# Side-chain swaps in a minibinder against a streptococcal beta-grasp protein

The target was an exotoxin beta-grasp domain-containing protein from Streptococcus pyogenes.

Target sequence: MWHIYIYGGVTNSESNKYYYSLKGNLFIKDEAQTLTLHDIAISTKTVTLQELDYKIRKFLNEKYHIYEFKGKYNFGKVEFSTKDSKSYVFNLFDVELGRTDYDHIFRKYRNNDTIKMEDFSHFDVYLDY

Starting binder sequence: MSFDIDLDEIEDPDEIAEILITLVEQGKEKEVEKILEQVENSPKFKVDYLEFMALVRRYKKRR

This is the structural model for those sequences.
């Protein structure tokens, strides 16, 4: 069964059946702390970077309220690092209308690059206000 | 422009984005929050909820 990617390369299905613990760091301005995201449910063992970004953003919104209308964070990014030291960066707030048309608001990812979850090393989140 | 939207009749999420940006630029925060709540509860559009929230935050910052 192939996986359905909705806008942003993310599935919204009950087919999520693999659970991973993702380790990372959170930097709020100059303050660092470690994070472990437990029981992150993903539909396959090979995942798009867009799905990882979504899962991290969902966690950040639920726990740190990053997207609340009156929230304090205005800048942020997440960096995903693999065991072979490749990294991928996604901006948490860089959603712009009018670069070319409205479709780009929801298609900010350049491709559907994937990684094997076994190759995932850690993530780094940066938040500022 | 009308701000009475029926999410069941909208096919393109970019239409919702345009409405939200217009309301943010007009300072209509209550209407923005109402639409975001509708999106959060919409089976059709809830997968885009985080993107709509980020969009609103981006354009609110620009004011």
């Amino acid at each position: 069964m192939w996986h359905i990617y909705i806008y942003g390369g993310v599935t919204n299905s009950e087919s999520n059946k693999y659970y991973y613990s993702l380790k990372g760091n959170l930097f709020i301005k100059d303050e660092a702390q470690t994070l472990t995201l437990h029981d992150i449910a993903i539909s396959t063992k090979t995942v798009t970077l867009q799905e990882l970004d979504y899962k991290i953003r969902k966690f950040l919104n639920e726990k740190y309220h990053i997207y609340e209308f009156k929230g304090k964070y205005n800048f942020g990014k997440v960096e995903f690092s693999t065991k072979d030291s490749k990294s991928y960066v996604f901006n948490l707030f860089d959603v712009e209308l009018g670069r070319t048309d409205y479709d780009h608001i929801f298609r900010k990812y350049r491709n559907n690059d994937t990684i094997k979850m076994e190759d995932f090393s850690h993530f780094d989140v940066y938040l500022d206000y | 422009m009308s701000f009475d939207i029926d999410l069941d009749e909208i096919e393109d999420p970019d239409e919702i984005a345009e409405i939200l940006i217009t309301l943010v630029e007009q300072g209509k925060e209550k209407e923005v929050e109402k639409i975001l709540e509708q999106v959060e509860n919409s089976p059709k559009f809830k997968v885009d909820y985080l993107e709509f929230m980020a969009l609103v935050r981006r354009y609110k910052k620009r004011r």

All structures and effects described here were predicted by modelling, and none was tested experimentally.

## 1. Position 13

For binding to the target, alanine in place of the binder's Pro13 was predicted to be inconsequential. The proline, in the first helix, had rested against target Phe106, whereas alanine only grazed Ile105. The proline's contact therefore appeared dispensable, and the starting design was retained.

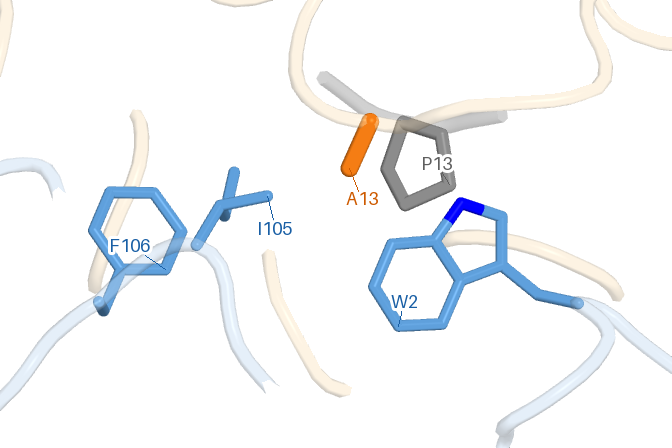
Alanine in place of binder Pro13, with the old side chain gray, the new one orange, and target Trp2, Ile105 and Phe106 blue. Only one of the repeated predictions is pictured each time, with dashes for its possible hydrogen bonds; some don't hold up in repeat predictions, and the text doesn't count them.

## 2. Position 51

Following the swap to tyrosine in place of Glu51, the target was expected to be bound better than by the starting design. This third-helix glutamate had formed salt bridges with target Arg57 and Lys108 and touched Phe106. Tyrosine gave up the bridges and lay against Phe106 and Arg107 as the binder repositioned. A neutral side chain may have suited this partly hydrophobic site better than a carboxylate, which is costly to strip of water. The swap was carried forward.

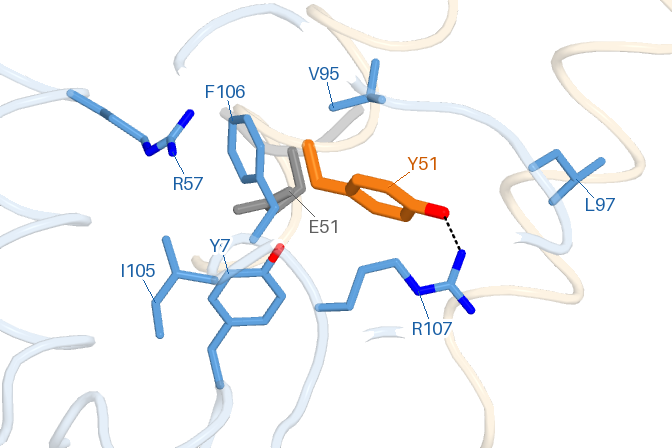
Tyrosine in place of Glu51, shown with target residues including Arg57, Phe106 and Arg107.

## 3. Position 60

With alanine in place of Lys60, the modelled complex seemed just as tightly bound. Both side chains met Phe69 in a target loop, suggesting that the lysine's length and charge added little there. The swap was not kept.

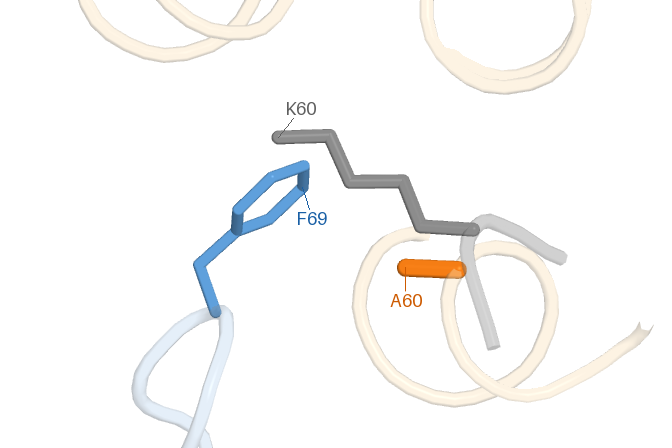
Alanine in place of Lys60, beside target Phe69.

## 4. Position 21

Leucine in place of Ile21 made no appreciable difference to predicted binding. Either isomer presented a hydrophobic surface from the first helix to target Leu97, a contact that apparently tolerated the change in branching. Isoleucine stayed.

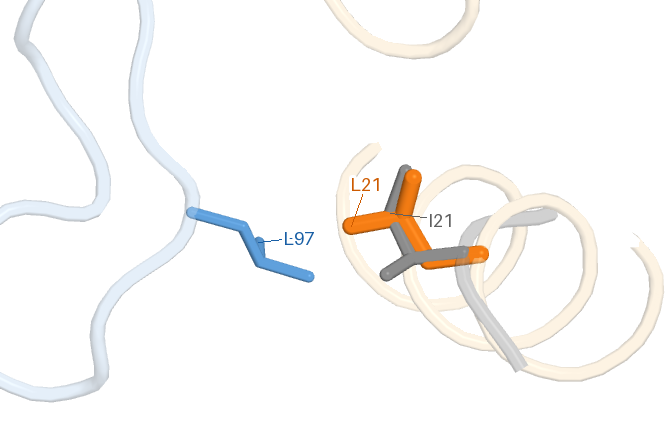
Leucine in place of Ile21, beside target Leu97.

## 5. Positions 13, 46, 57 and 59

This variant had leucine in place of Pro13, glutamine in place of Lys46, lysine in place of Arg57 and asparagine in place of Tyr59. The target was expected to be bound worse than by the best design so far. Binder Lys57 still hydrogen-bonded to the backbone of target Glu68, Gly71 and Tyr73, but lost the arginine's contacts with Phe69 and Asn74. Leu13 reached target Tyr7, Gln46 only brushed Tyr54, and Asn59 lost the tyrosine's faint contact with Glu96 and Leu97. The binder also moved, and no single swap could be blamed. None was kept.

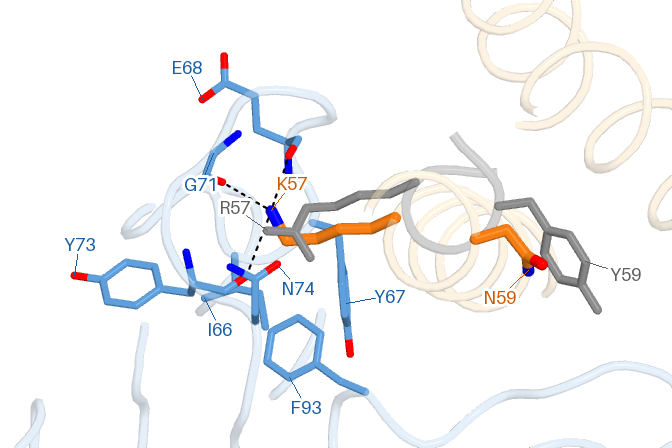
Lysine in place of Arg57 and asparagine in place of Tyr59, with target residues including Glu68, Gly71, Tyr73 and Asn74.

## 6. Position 58

With methionine in place of Arg58, the complex seemed more loosely bound in the model. The arginine had hydrogen-bonded to the backbone of target Phe93 and Val95 and formed a salt bridge with Asp94. Methionine offered only nonpolar contact with Phe93 and Val95, which in this setting probably failed to repay the lost polar bonds. Arginine was retained.

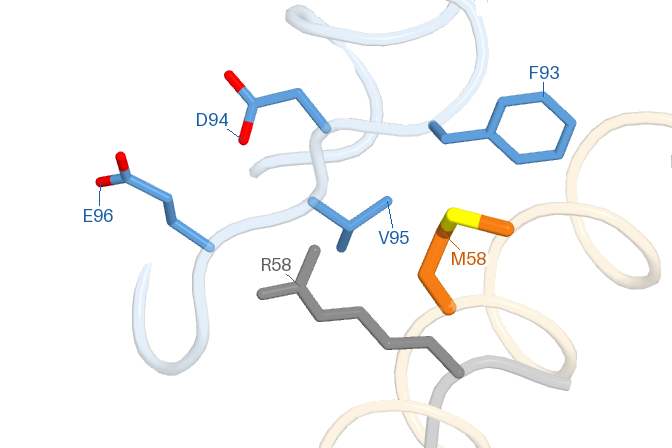
Methionine in place of Arg58, beside target Phe93, Asp94, Val95 and Glu96.

## 7. Position 50

For predicted binding, phenylalanine in place of Leu50 was beneficial. Like the leucine, it sat against Tyr54, Arg57, Lys58 and Asn61 of a target helix and the neighbouring Tyr67, although it no longer reached Phe106. A flat ring plausibly fitted better among the tyrosines and the long stems of the basic residues. Binder Lys46 also settled against Tyr54. This variant became the best design so far.

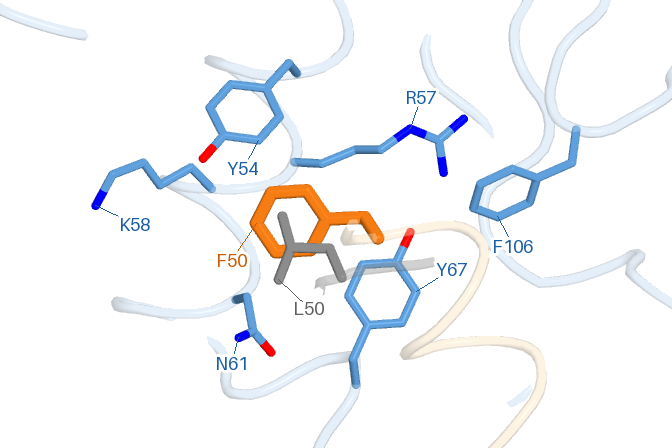
Phenylalanine in place of Leu50, with target Tyr54, Arg57, Lys58, Asn61, Tyr67 and Phe106.

## 8. Position 48

After the swap to phenylalanine in place of Asp48, the target was expected to be bound about as well as before. The aspartate had made no lasting contact, while the ring reached target Tyr7, Phe106 and Tyr109. The contacts did not explain why this added aromatic surface brought no gain, and the swap was dropped.

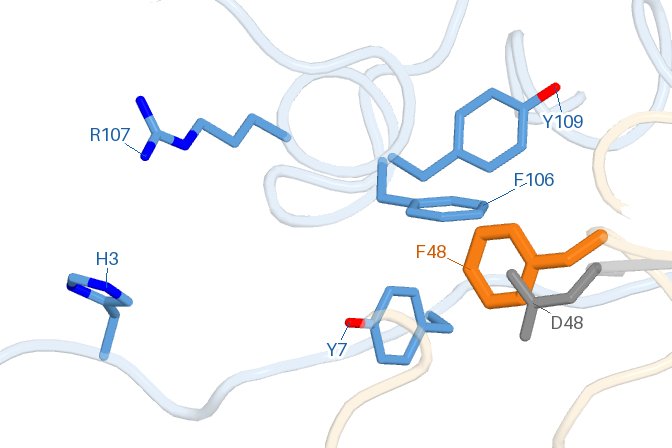
Phenylalanine in place of Asp48, with target residues including Tyr7, Phe106 and Tyr109.

## 9. Positions 14, 17, 50 and 51

With glutamate in place of Asp14, serine in place of Ala17, tyrosine in place of Phe50 and tryptophan in place of Tyr51, the predicted complex seemed just as tightly bound. Binder Tyr50 preserved the phenylalanine's contacts, and Trp51 kept target Val95 while exchanging Phe106 for Ile105. Residue 14 moved from target Leu97 to Tyr102 and Phe106, and Ser17 leaned on Leu97. Both aromatic sites seemed to accept other rings, though opposing effects could have cancelled. Nothing was carried forward.

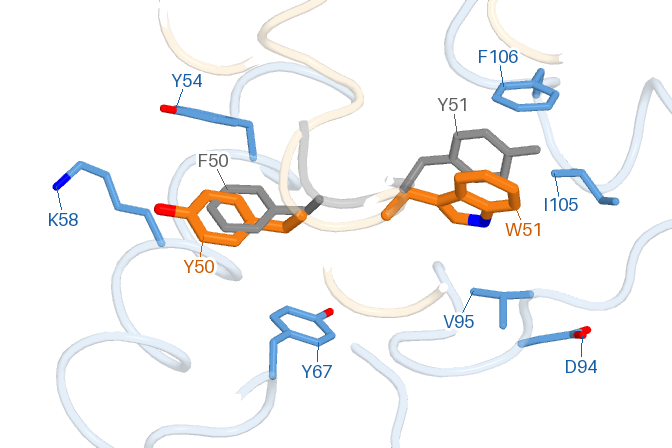
Tyrosine in place of Phe50 and tryptophan in place of Tyr51, with target residues including Tyr54, Tyr67, Val95 and Ile105.

## 10. Positions 11, 51, 57 and 61

Together, arginine in place of each of Glu11, Tyr51 and Lys61, and alanine in place of Arg57, were predicted to harm binding. Ala57 could not hydrogen-bond to the target loop from Ile66 to Tyr73, a role that Arg61 partly assumed as the binder shifted. Arg51 bonded to target Gln50 and Asp53 but lay close to the target's Arg57, and Arg11 made no stable contact. Charge repulsion and the altered hold on the loop were both plausible causes. The variant was discarded.

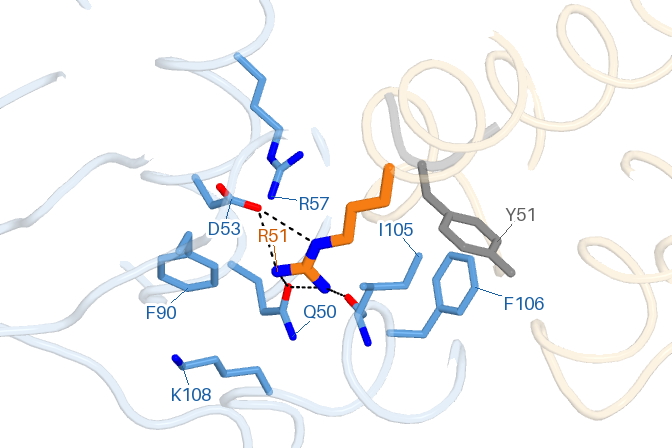
Arginine in place of Tyr51, with target residues including Gln50, Asp53, Arg57 and Phe106.

## 11. Position 12

With asparagine in place of Asp12, the target was expected to be bound as well as by the best design so far. Neither side chain engaged the target from this binder loop, so the charge presumably mattered little. Aspartate remained.

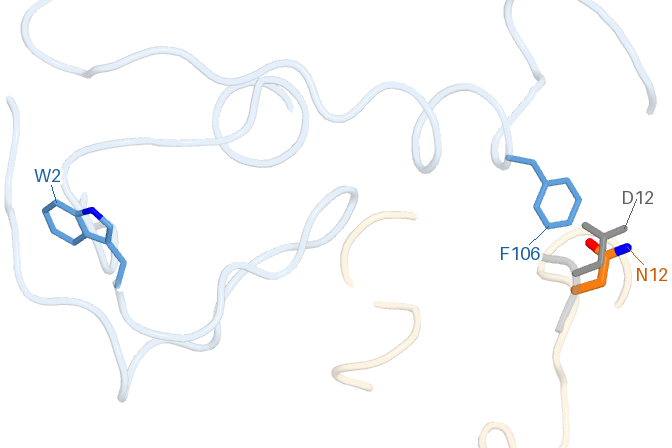
Asparagine in place of Asp12, shown with target Trp2 and Phe106.

## 12. Position 51

With glutamine in place of Tyr51, the computed complex seemed no tighter or looser. Glutamine retained target Phe106 and traded Val95 for Tyr109. A ring was thus not essential, hinting that the earlier gain here owed something to removing the glutamate's charge. Tyrosine was kept.

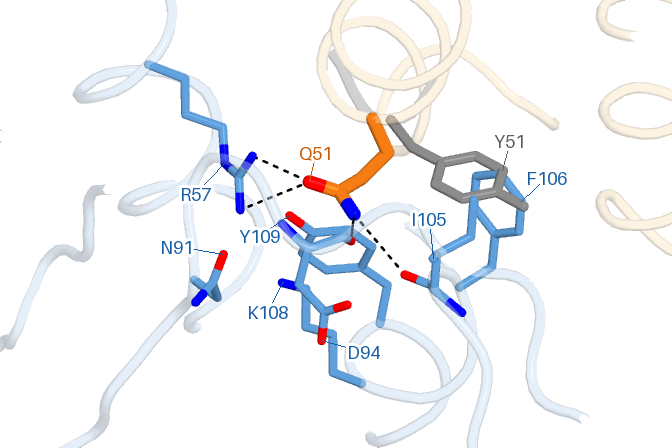
Glutamine in place of Tyr51, with target residues including Arg57, Phe106 and Tyr109.

## 13. Positions 11, 12, 48 and 50

The combination of arginine in place of Glu11, valine in place of Asp12, glutamate in place of Asp48 and methionine in place of Phe50 was predicted to be very harmful to binding. Arg11 and Val12 stayed clear of the target, and Glu48 touched its Phe106. Met50 met the same residues as the ring had, but the binder moved and its Lys46 left target Tyr54. Replacing a rigid ring with a flexible chain was a likely contributor, though this was not isolated. All four swaps were dropped.

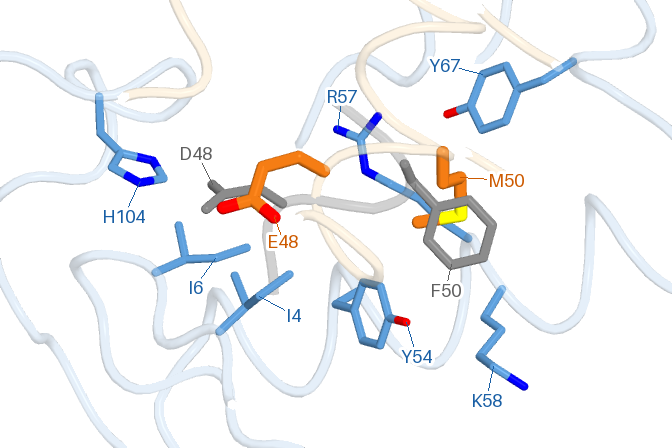
Methionine in place of Phe50 and glutamate in place of Asp48, with target residues including Tyr54, Arg57, Lys58 and Tyr67.

## 14. Positions 14, 57, 58 and 60

This variant had alanine in place of Asp14, lysine in place of Arg57, leucine in place of Arg58 and tyrosine in place of Lys60. The target was expected to be bound better than by the best design so far.

Binder Lys57 preserved the hydrogen bonds to the backbone of target Ile66, Glu68, Gly71 and Tyr73, as suits an ammonium group among carbonyl oxygens. It also touched Phe69, as did binder Tyr60, Leu36 and Met53. Leu58 surrendered the arginine's polar bonds but lay along target Val95, Glu96 and Leu97, a different footprint from the earlier methionine's, while Ala14 moved from Leu97 to Tyr102. Better nonpolar cover of both target loops may have explained the gain, but no swap could be credited alone. All four were carried forward.

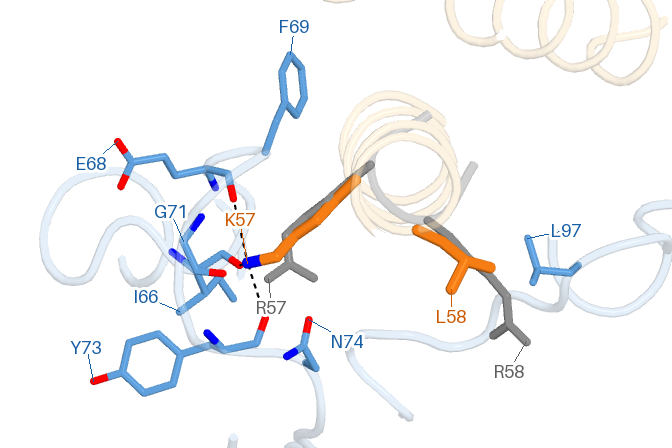
Lysine in place of Arg57 and leucine in place of Arg58, with target residues including Ile66, Glu68, Phe69, Tyr73 and Leu97.

## 15. Position 50

With isoleucine in place of Phe50, the modelled complex seemed far more loosely bound. No reliable binding arrangement emerged, so the new contacts could not be read. A side chain branched next to the backbone may have been unable to fill the ring's site between target Tyr54 and Tyr67. The swap was rejected.

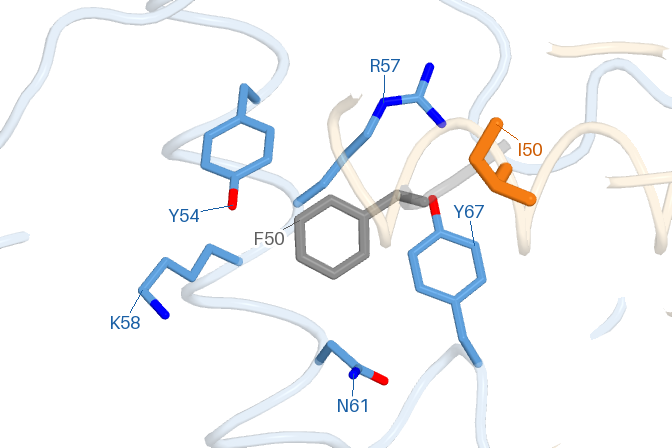
Isoleucine in place of Phe50, overlaid on the earlier design's pose, with target Tyr54, Arg57, Lys58, Asn61 and Tyr67.

## 16. Positions 21, 54, 55 and 62

Phenylalanine in place of both Ile21 and Arg62, serine in place of Ala54 and valine in place of Leu55 were jointly predicted to weaken binding greatly. Ser54 and Val55 both lost target Val95, while Phe62 and the unchanged Tyr59 lost Leu97. Phe21, like the isoleucine, hardly reached target Tyr102. Uncovering the hydrophobic residues of the Val95 loop was a plausible cause, though individual effects could not be separated. None was kept.

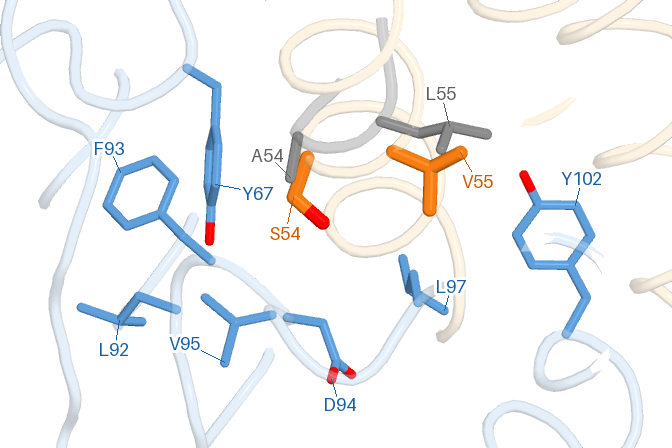
Serine in place of Ala54 and valine in place of Leu55, with target residues including Tyr67, Phe93, Val95 and Leu97.

## 17. Position 56

Following the swap to phenylalanine in place of Val56, the target was expected to be bound much worse. The ring still met target Phe69, but binder Leu36 lost its contact there. Farther away, Lys46 left target Tyr54 and Tyr51 lost a hydrogen bond to target Arg57. The added bulk may have crowded Phe69 and disturbed the seating of the third helix. Valine stayed.

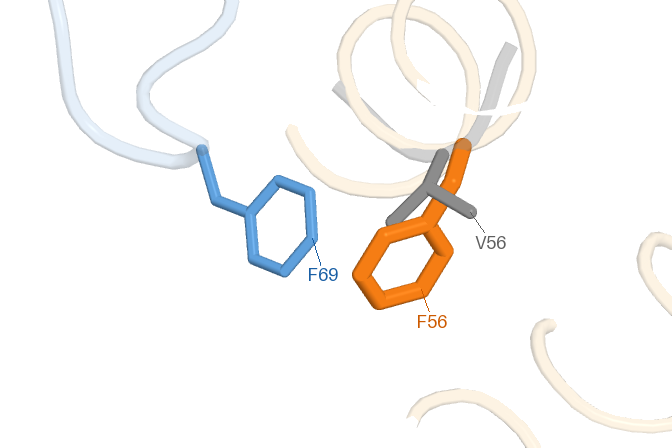
Phenylalanine in place of Val56, beside target Phe69.

## 18. Position 50

With valine in place of Phe50, the predicted complex seemed much looser, and the binder could not be placed with confidence. Valine shares isoleucine's branching and is shorter still, which supported the inference that this site needed greater reach, preferably from a ring. Phenylalanine was retained.

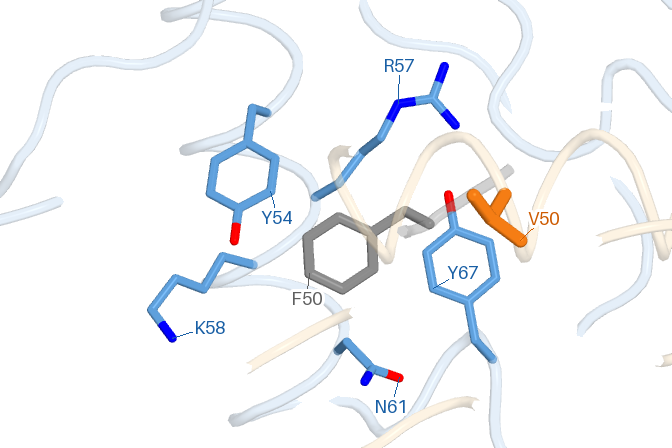
Valine in place of Phe50, overlaid on the earlier design's pose, with target Tyr54, Arg57, Lys58, Asn61 and Tyr67.

## 19. Position 46

For binding to the target, leucine in place of Lys46 was predicted to be severely harmful. Both residues lay against target Tyr54, although the variant lost binder Met53's contact with Phe69 and Tyr59's hydrogen bond to the Gly98 backbone. Lysine's charge may have favored the aromatic face of Tyr54, but the contacts did not account for so large a loss. The swap was discarded.

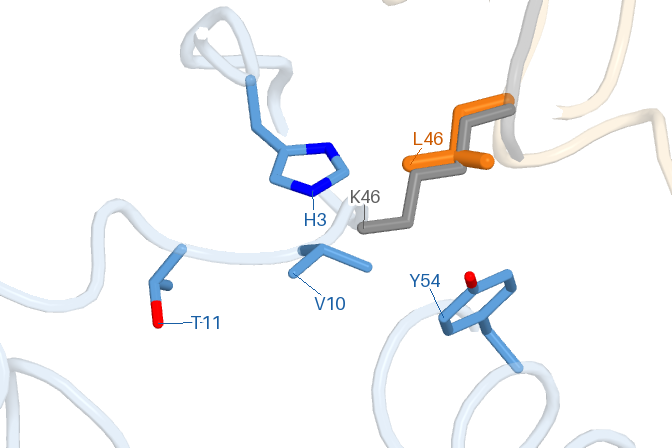
Leucine in place of Lys46, with target His3, Val10, Thr11 and Tyr54.

## The final design and what the target favored

The best design overall was variant 14, which carried Ala14, Phe50, Tyr51, Lys57, Leu58 and Tyr60. It was predicted to bind far better than the starting design, with a confidently modelled interface.

Final binder sequence: MSFDIDLDEIEDPAEIAEILITLVEQGKEKEVEKILEQVENSPKFKVDYFYFMALVKLYYKRR

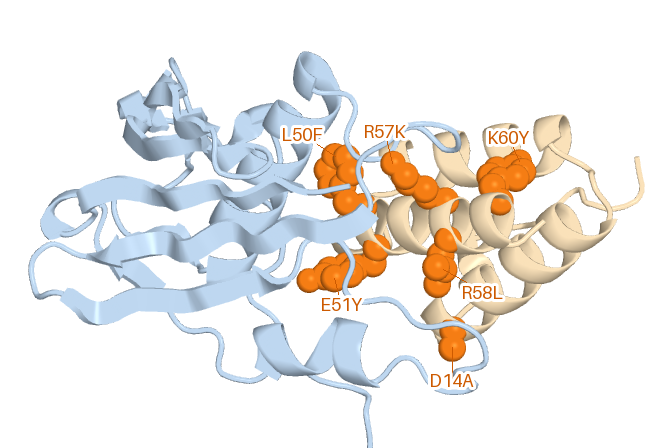
The final complex, with the target pale blue, the binder pale orange and the side chains that differ from the start as orange spheres.

The predictions favored an interface carried by the binder's third helix. Position 50 was best served by an aromatic ring against target Tyr54, Arg57, Lys58, Asn61 and Tyr67. Position 51 preferred a neutral side chain capable of hydrogen bonding, with the final tyrosine bonding to target Asp53, Arg57 and Tyr109. Position 57 appeared to need a long basic side chain directed at the backbone of the Ile66 to Tyr73 loop.

Around these, the favored design held target Phe69 with Leu36, Met53, a compact Val56 and Tyr60. It covered target Val95 and Leu97 with Ala54, Leu55, Leu58, Tyr59 and Arg62, and kept Lys46 against target Tyr54.

The predictions argued against isoleucine or valine at binder position 50, a bulky ring at 56, leucine at 46 and methionine at 58. Less certainly, they disfavored a charge at 51 and swaps that uncovered target Val95 and Leu97. Single swaps at binder positions 12, 13, 21 and 48 changed little, even where they added contacts.